User: A lone tyrosine sits among the leucines and charged side chains of a helical site on tubulin-specific chaperone A from Sesamum. What does a minibinder need to fit there?

The target is: MDELEHIEKETVTLKGRRTSLHSTLKRKKKLSHDAQAKVHEVEKDIATLESTDPLEDAIVEDLEYSRASLEILKEDLKSLNLFA

The starting binder is: MSEEERERERKRYRKELAGKIIRTLKEIASIMLELVEDLIDNPDSPDDLRKLLERLRKLMPEFRKRRRKAKSD

Computed backbone of the complex, before any changes:
């Protein structure tokens, strides 16, 4: 009886850890998906501005900053997916 | 509508779209900060994850700075 009670207690603990892990992974997957969707939105908006000719120098400067920033964030997002 | 009014409208649209891009980049960085902070709750988190957190925190003030500059123009 003590062995069965011990196994039952360990089983409940393991099921709780699985549920908590599943919830954490689900939340991280949603956040990663949301970030990726916004990356696509930025890529679309950059392409729209790049199709405009001529562009003001201030807009060109902002666009160069935005493209460089996007590439950094894309690399960081890729790294995060490797850790998760 | 005159040609001058049409050019003014196009300039406003381009400026608004450039601002939207910067705001969306800020939203991406905010989501990634949330992801990193959830992962760092463990005291044994890797140094690479802490470096990523510091880089993301540096980007957030830069996005605010660029947004203000674009708006003032």
């Amino acid at each position: 009886m003590d062995e069965l009670e011990h196994i039952e207690k360990e089983t409940v603990t393991l099921k709780g850890r699985r549920t908590s892990l599943h919830s954490t992974l689900k939340r991280k997957k949603k956040l990663s998906h949301d970030a990726q969707a916004k990356v696509h939105e930025v890529e679309k908006d950059i392409a729209t501005l790049e199709s405009t000719d001529p562009l003001e120098d201030a807009i060109v400067e902002d666009l160069e900053y935005s493209r460089a920033s996007l590439e950094i964030l894309k690399e960081d997002l890729k790294s995060l997916n490797l850790f998760a | 509508m005159s040609e001058e009014e049409r050019e003014r409208e196009r300039k406003r649209y381009r400026k608004e779209l450039a601002g939207k891009i910067i705001r969306t980049l800020k939203e991406i960085a905010s989501i990634m900060l949330e992801l990193v902070e959830d992962l760092i709750d463990n005291p044994d988190s890797p140094d690479d994850l802490r470096k990523l957190l510091e880089r993301l925190r540096k980007l957030m003030p830069e996005f605010r700075k660029r947004r203000r500059k674009a708006k003032s123009d």

Reply: The binder lays its first helix along the site, while its second helix passes the tyrosine. Every verdict on binding here comes from a computed assessment of a modelled structure, and nothing is measured.

User: The first design makes R14L and I22L in the first helix. R14 touches target L49, T52 and L55 and forms a salt bridge with E56, while I22 grazes target S66. What happens?

Reply: Predicted affinity holds level. L14 keeps target L49 and T52 but loses L55 and the bridge, and L22 reaches target Y65. Gains may offset losses, and the starting binder remains the best design so far.

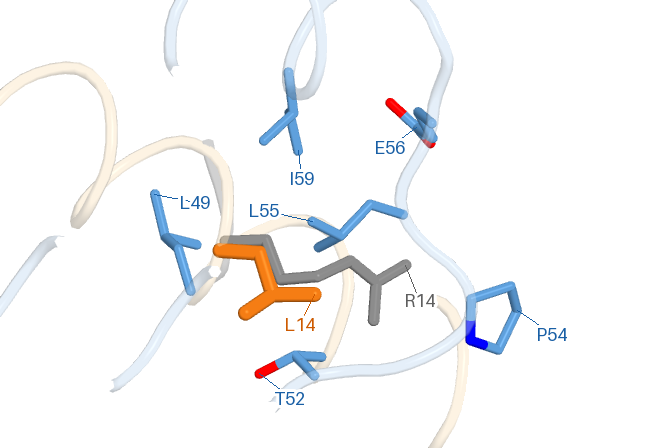
R14L is shown with the old side chain gray, the new one orange, and target residues including L49, T52 and E56 blue. The close-ups each come from a single predicted structure, whose polar contacts are dashed; the text goes by what most predictions agree on, which may be fewer bonds.

User: What about A29E and E34Q? A29 brushes target L73, and E34 pairs with target R27 and leans on L31.

Reply: The predicted effect is neutral. E29 stays peripheral, and Q34 keeps target L31 and hydrogen-bonds to R27, which may stand in for the salt bridge.

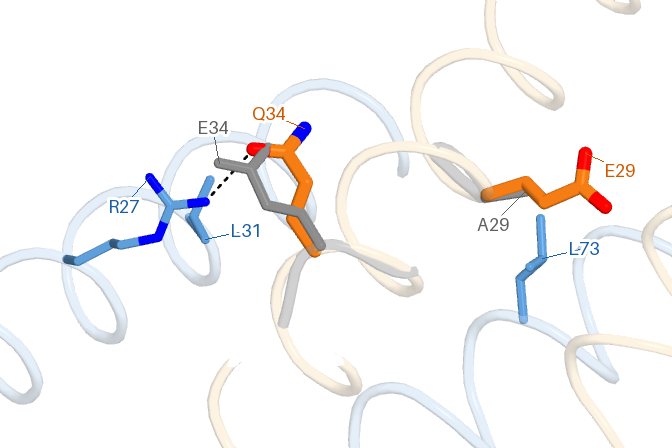
E34Q and A29E appear with target R27, L31 and L73.

User: Next come L25H, A29F, L39E and E62R. L25 nestles among target V42, S66, L70 and L73. The others only skim the target.

Reply: Predicted affinity falls. H25 hydrogen-bonds to target S66 and S69 but leaves V42 and L73. F29 meets target L73, and E39 pairs with target K28. A polar ring in a largely greasy pocket is a plausible cause, though no edit is isolated.

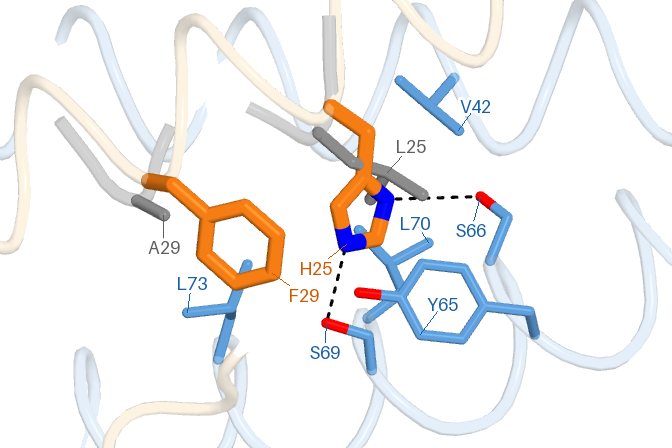
L25H and A29F appear with target V42, S66, S69, L70 and L73.

User: And L39V with P46T? L39 grazes target K28, L80 and F83, and P46, in the binder's loop, rests on target F83.

Reply: Little changes in predicted affinity. V39 only brushes target K28 and T46 only brushes target F83, so this edge seems to tolerate looser packing.

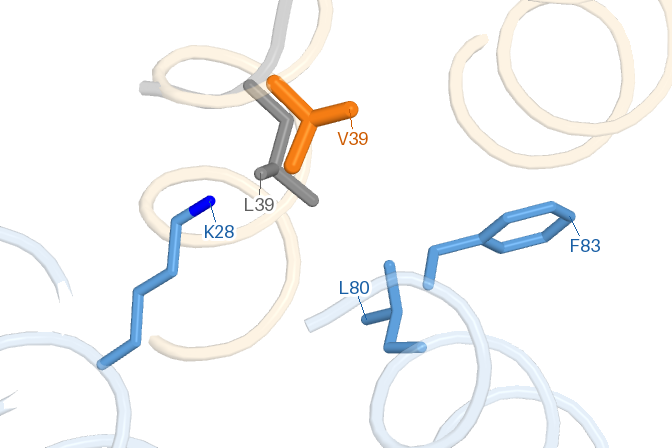
L39V appears with target K28, L80 and F83.

User: Consider K20H, E27W, I31Y and E62Y. K20 bridges to target E41 and D45, and E27 to target K38. I31 covers target L31, D34, A35 and K38, while E62 skims target Y65.

Reply: The predicted effect is negative. Those salt bridges vanish, Y31 retains only target L31, and binder M32 slips off target L73 and L80. Lost charge pairing and ill-fitting rings could both contribute.

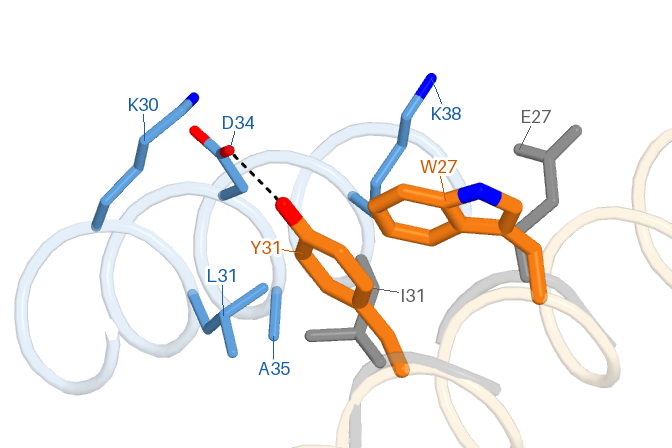
I31Y and E27W appear with target L31, D34, A35 and K38.

User: How about T24E, E34F, R55H and F63T? Binder T24 touches target K38 and V42, and E34 pairs with target R27. On the second helix, R55 pairs with target D76, and F63 lies against target Y65 and S69.

Reply: Predicted affinity falls. E24 sits near target E41 and D45, which probably repel it. F34 and H55 trade salt bridges for packing, and T63 loses its hold on the target, so the blame may be shared.

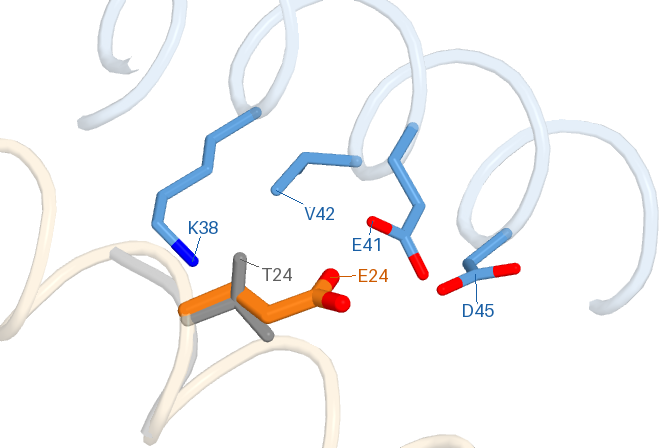
T24E appears with target K38, E41, V42 and D45.

User: R14L returns, now with V36T. R14 has its bridge to target E56, and V36 touches target L80.

Reply: The predicted effect is neutral. L14 still meets target L49 and T52, and T36 keeps target L80. Both R14L designs suggest that this bridge is dispensable.

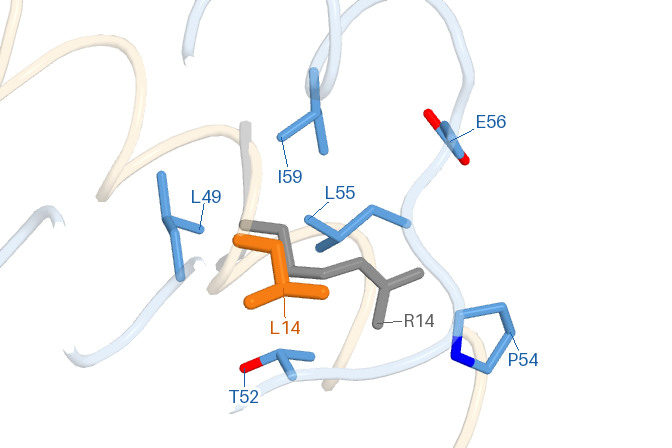
R14L appears with target L49, T52, L55 and E56.

User: What of L53A and E62D, on the second helix? L53 has no lasting contact with the target, and E62 skims target Y65.

Reply: Predicted affinity stays about where it is. Neither replacement engages the target any further, as might be expected outside the core of the interface.

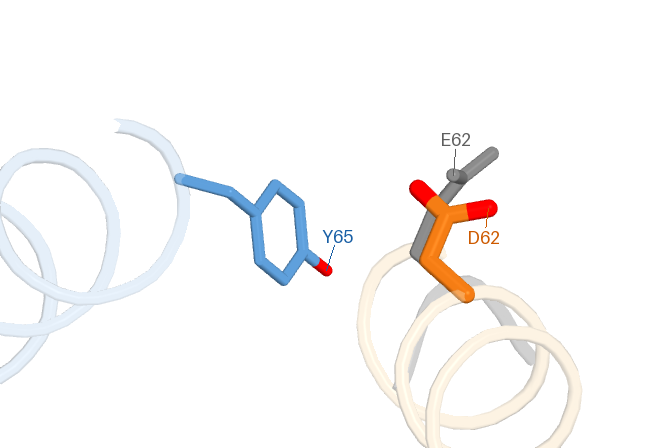
E62D appears with target Y65.

User: Take L25F, E27D, D38V and A70G. L25 fills its pocket, E27 and D38 pair with target K38 and R27 respectively, and A70 grazes target D62.

Reply: Together they have a negative predicted effect. F25 lies against target S69, L70 and L73, leaving V42 and S66. D27 keeps its bridge, V38 cannot, and G70 loses touch. The ring may fit poorly, and glycine may loosen the helix.

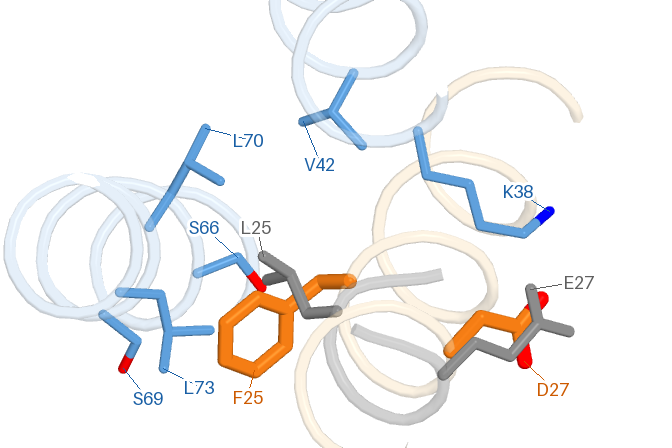
L25F and E27D appear with target K38, V42, S69, L70 and L73.

User: Suppose L25H comes with R55F, replacing the leucine beside target V42 and L70 and the arginine paired with target D76.

Reply: Predicted affinity falls sharply. The binder cannot be placed reliably, so its new contacts are unknown. Burying a polar group while removing a salt bridge is a possible explanation.

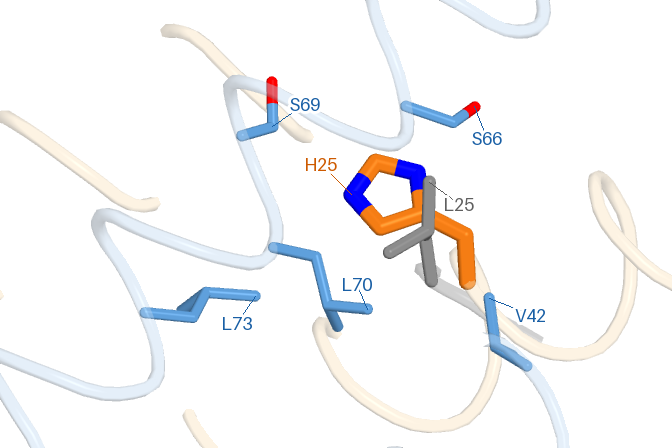
L25H appears with target V42, S66, L70 and L73.

User: And I22Y with R66I? I22 grazes target S66. R66 bridges to target D62, hydrogen-bonds to the backbone of E61 and leans on Y65.

Reply: There is no real shift in predicted affinity. Y22 lies against target D62 and Y65 and hydrogen-bonds to D62, while I66 keeps only target Y65. One position may recover what the other gives up.

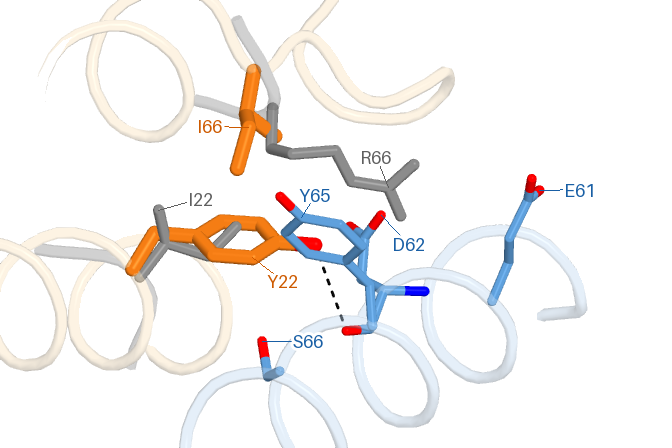
I22Y and R66I appear with target E61, D62, Y65 and S66.

User: Next are A18T, E34T, V36F and R66M. A18 brushes target L49 and I59, V36 touches target L80, and E34 and R66 bridge to target R27 and D62 respectively.

Reply: The predicted effect is neutral. Both bridges go, but T18 reaches target D62, F36 keeps target L80 and M66 keeps target Y65. Neither bridge looks essential.

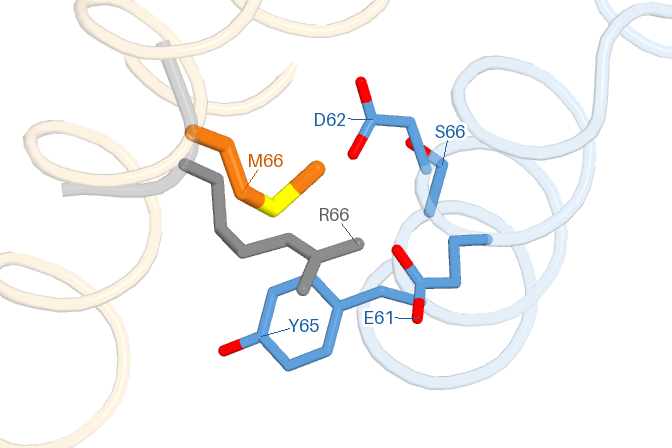
R66M appears with target E61, D62 and Y65.

User: What about I22F and L59M, one on each helix? I22 only skims target S66, and L59 does the same at target I72 and L73.

Reply: Predicted affinity rises, making this the best design so far, and both edits carry forward. F22 settles against target D62 and Y65, and M59 against target S69, I72 and L73, although binder L25 loses target L73. Larger or longer nonpolar side chains probably fill spare room, but neither edit can be credited alone.

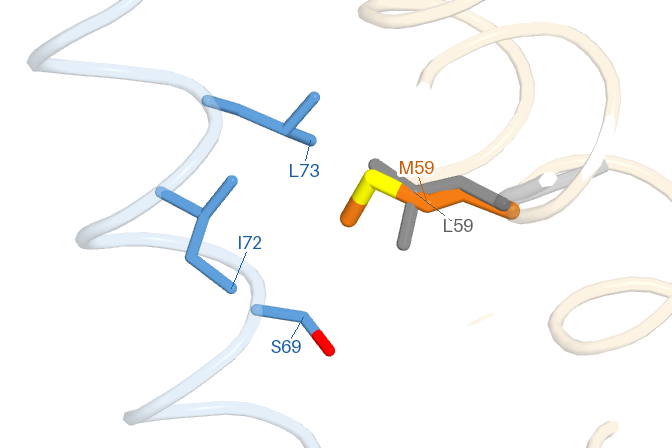
L59M appears with target S69, I72 and L73.

User: On that background come L35M and D38L. L35 touches target K28, L31 and L80, and D38 pairs with target R27.

Reply: Predicted affinity is essentially unchanged, so neither is kept. M35 adds target S32 and L77, while L38 rests on target T24, R27 and K28. Broader packing may balance the lost bridge.

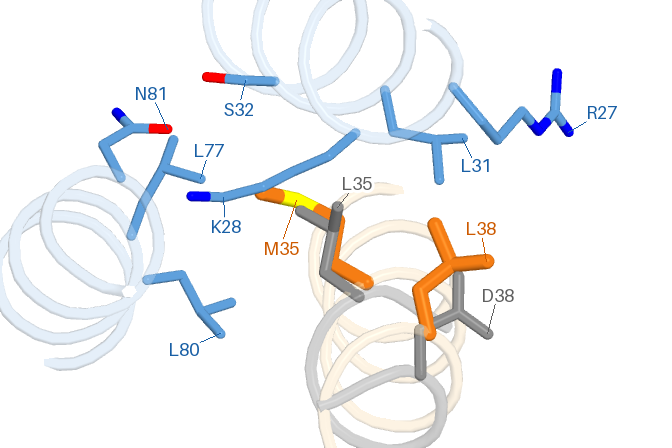
L35M and D38L appear with target R27, K28, S32, L77 and L80.

User: Then I21H, L25W, F63L and R66A? I21 touches target D45 and I46, and L25 target V42, S66 and L70. F63 now spans target Y65, S69 and L73, and R66 just leans on target Y65.

Reply: The predicted effect is strongly negative, and no dependable binding arrangement emerges. Histidine may be too polar and tryptophan too bulky for the middle of the interface, but there are no contacts to confirm it.

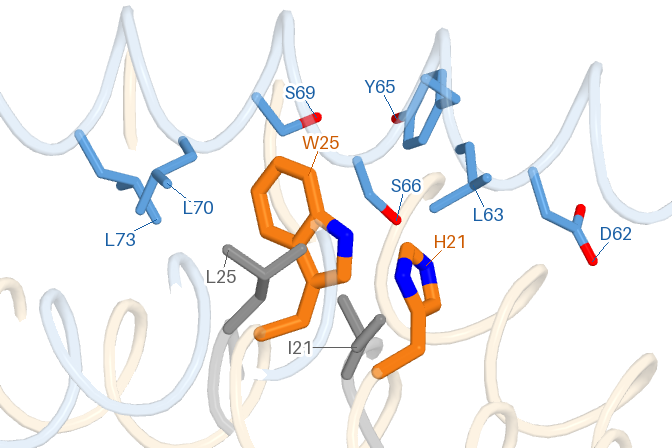
L25W and I21H, laid onto the earlier design's pose, appear with target D62, S66, L70 and L73.

User: How do L17F and R55I fare? L17 lies against target D45, T48 and L49, and R55 pairs with target D76.

Reply: Predicted affinity falls. F17 keeps the same neighbours, whereas I55 hardly reaches target I72 and D76. The missing bridge is the likelier cause, consistent with the other designs that replace R55, though each has additional edits.

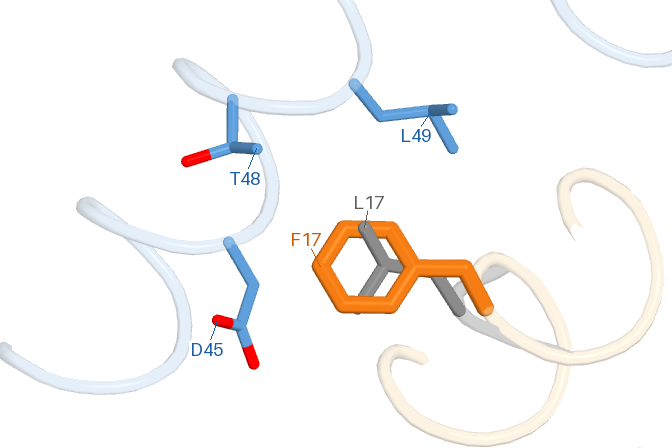
L17F appears with target D45, T48 and L49.

User: Consider E9R, M32L, L35M and R66K. E9 makes no stable contact, and M32 touches target L73, D76, L77 and L80. L35 meets target K28, L31 and L80, and R66 target Y65.

Reply: The predicted effect is positive, and all four edits join the best design so far. L32 keeps the target leucines and drops D76. M35 exchanges target K28 for S32 and L77, and binder L39 gains target F83. R9 stays clear, and K66 keeps target Y65. A better nonpolar fit seems likely, though L35M also appears in a neutral design.

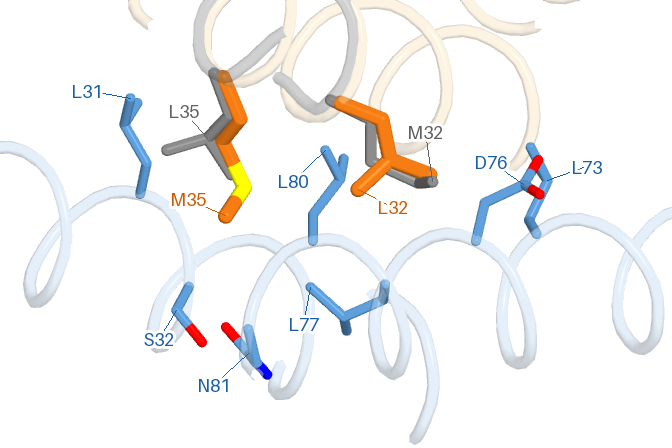
M32L and L35M appear with target L31, S32, L73, L77 and L80.

User: And F22L with E37K? F22 rests on target D62 and Y65, while E37 has no regular partner on the target.

Reply: Predicted affinity falls. L22 keeps only target Y65, and binder F63 loses target L73, although L25 regains it and K66 bridges to target D62. Since K37 stays uninvolved, the lost ring is the likelier reason.

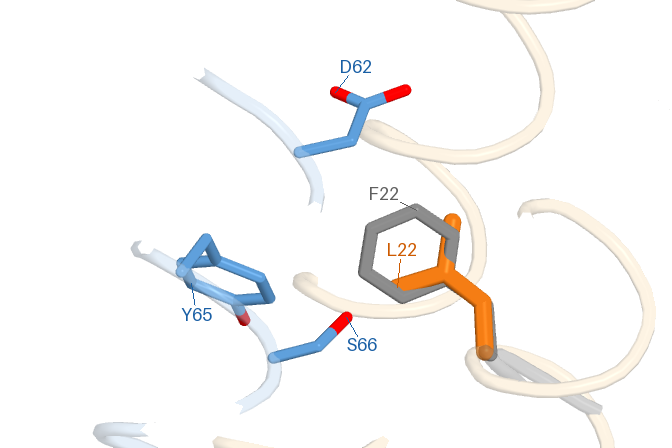
F22L appears with target D62, Y65 and S66.

User: What about R14H and F63H? R14 touches target L49 and T52 and pairs with E56. F63 covers target Y65, S69 and L73.

Reply: This pair has a negative predicted effect. H14 keeps its neighbours, adds target L55 and hydrogen-bonds to E56, but H63 disengages and binder K66 leaves target Y65. Position 14 tolerates leucine, so losing F63 probably matters more.

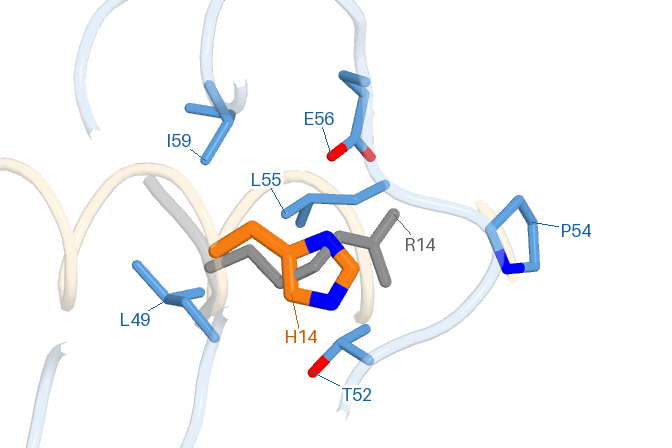
R14H appears with target L49, T52, L55 and E56.

User: Which design is best overall?

Reply: The one carrying E9R, I22F, M32L, L35M, L59M and R66K, whose predicted affinity is far above that of the starting binder.

Its sequence is: MSEEERERRRKRYRKELAGKIFRTLKEIASILLEMVEDLIDNPDSPDDLRKLLERLRKMMPEFRKKRRKAKSD

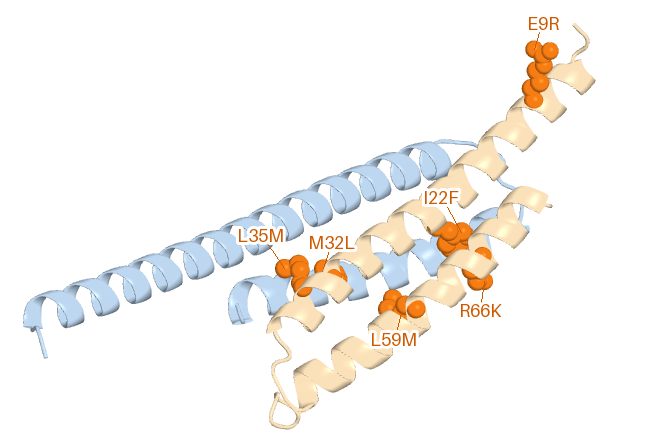
The whole final complex has the target pale blue, the binder pale orange, and side chains that differ from the start as orange spheres.

User: So what does this target want from a binder?

Reply: The predictions favor a nonpolar stripe along the binder's first helix, formed by L17, I21, L25, I28, I31, L32 and M35, with the last two fitted against target L77 and L80. Around target Y65 they favor phenylalanines at binder positions 22 and 63, with M59 reaching target I72 and L73 nearby.

They also favor keeping complementary charges alongside: binder K20 opposite target E41 and D45, E27 opposite target K38, and R55 opposite target D76. The salt bridges from binder positions 14, 34 and 66 appear replaceable.

Because the edits come in groups, each preference is an inference. With that caution, the predictions favor avoiding histidine or bulky aromatics at binder position 25, large rings at 27 and 31, an acid at 24, and a small or polar side chain at 63.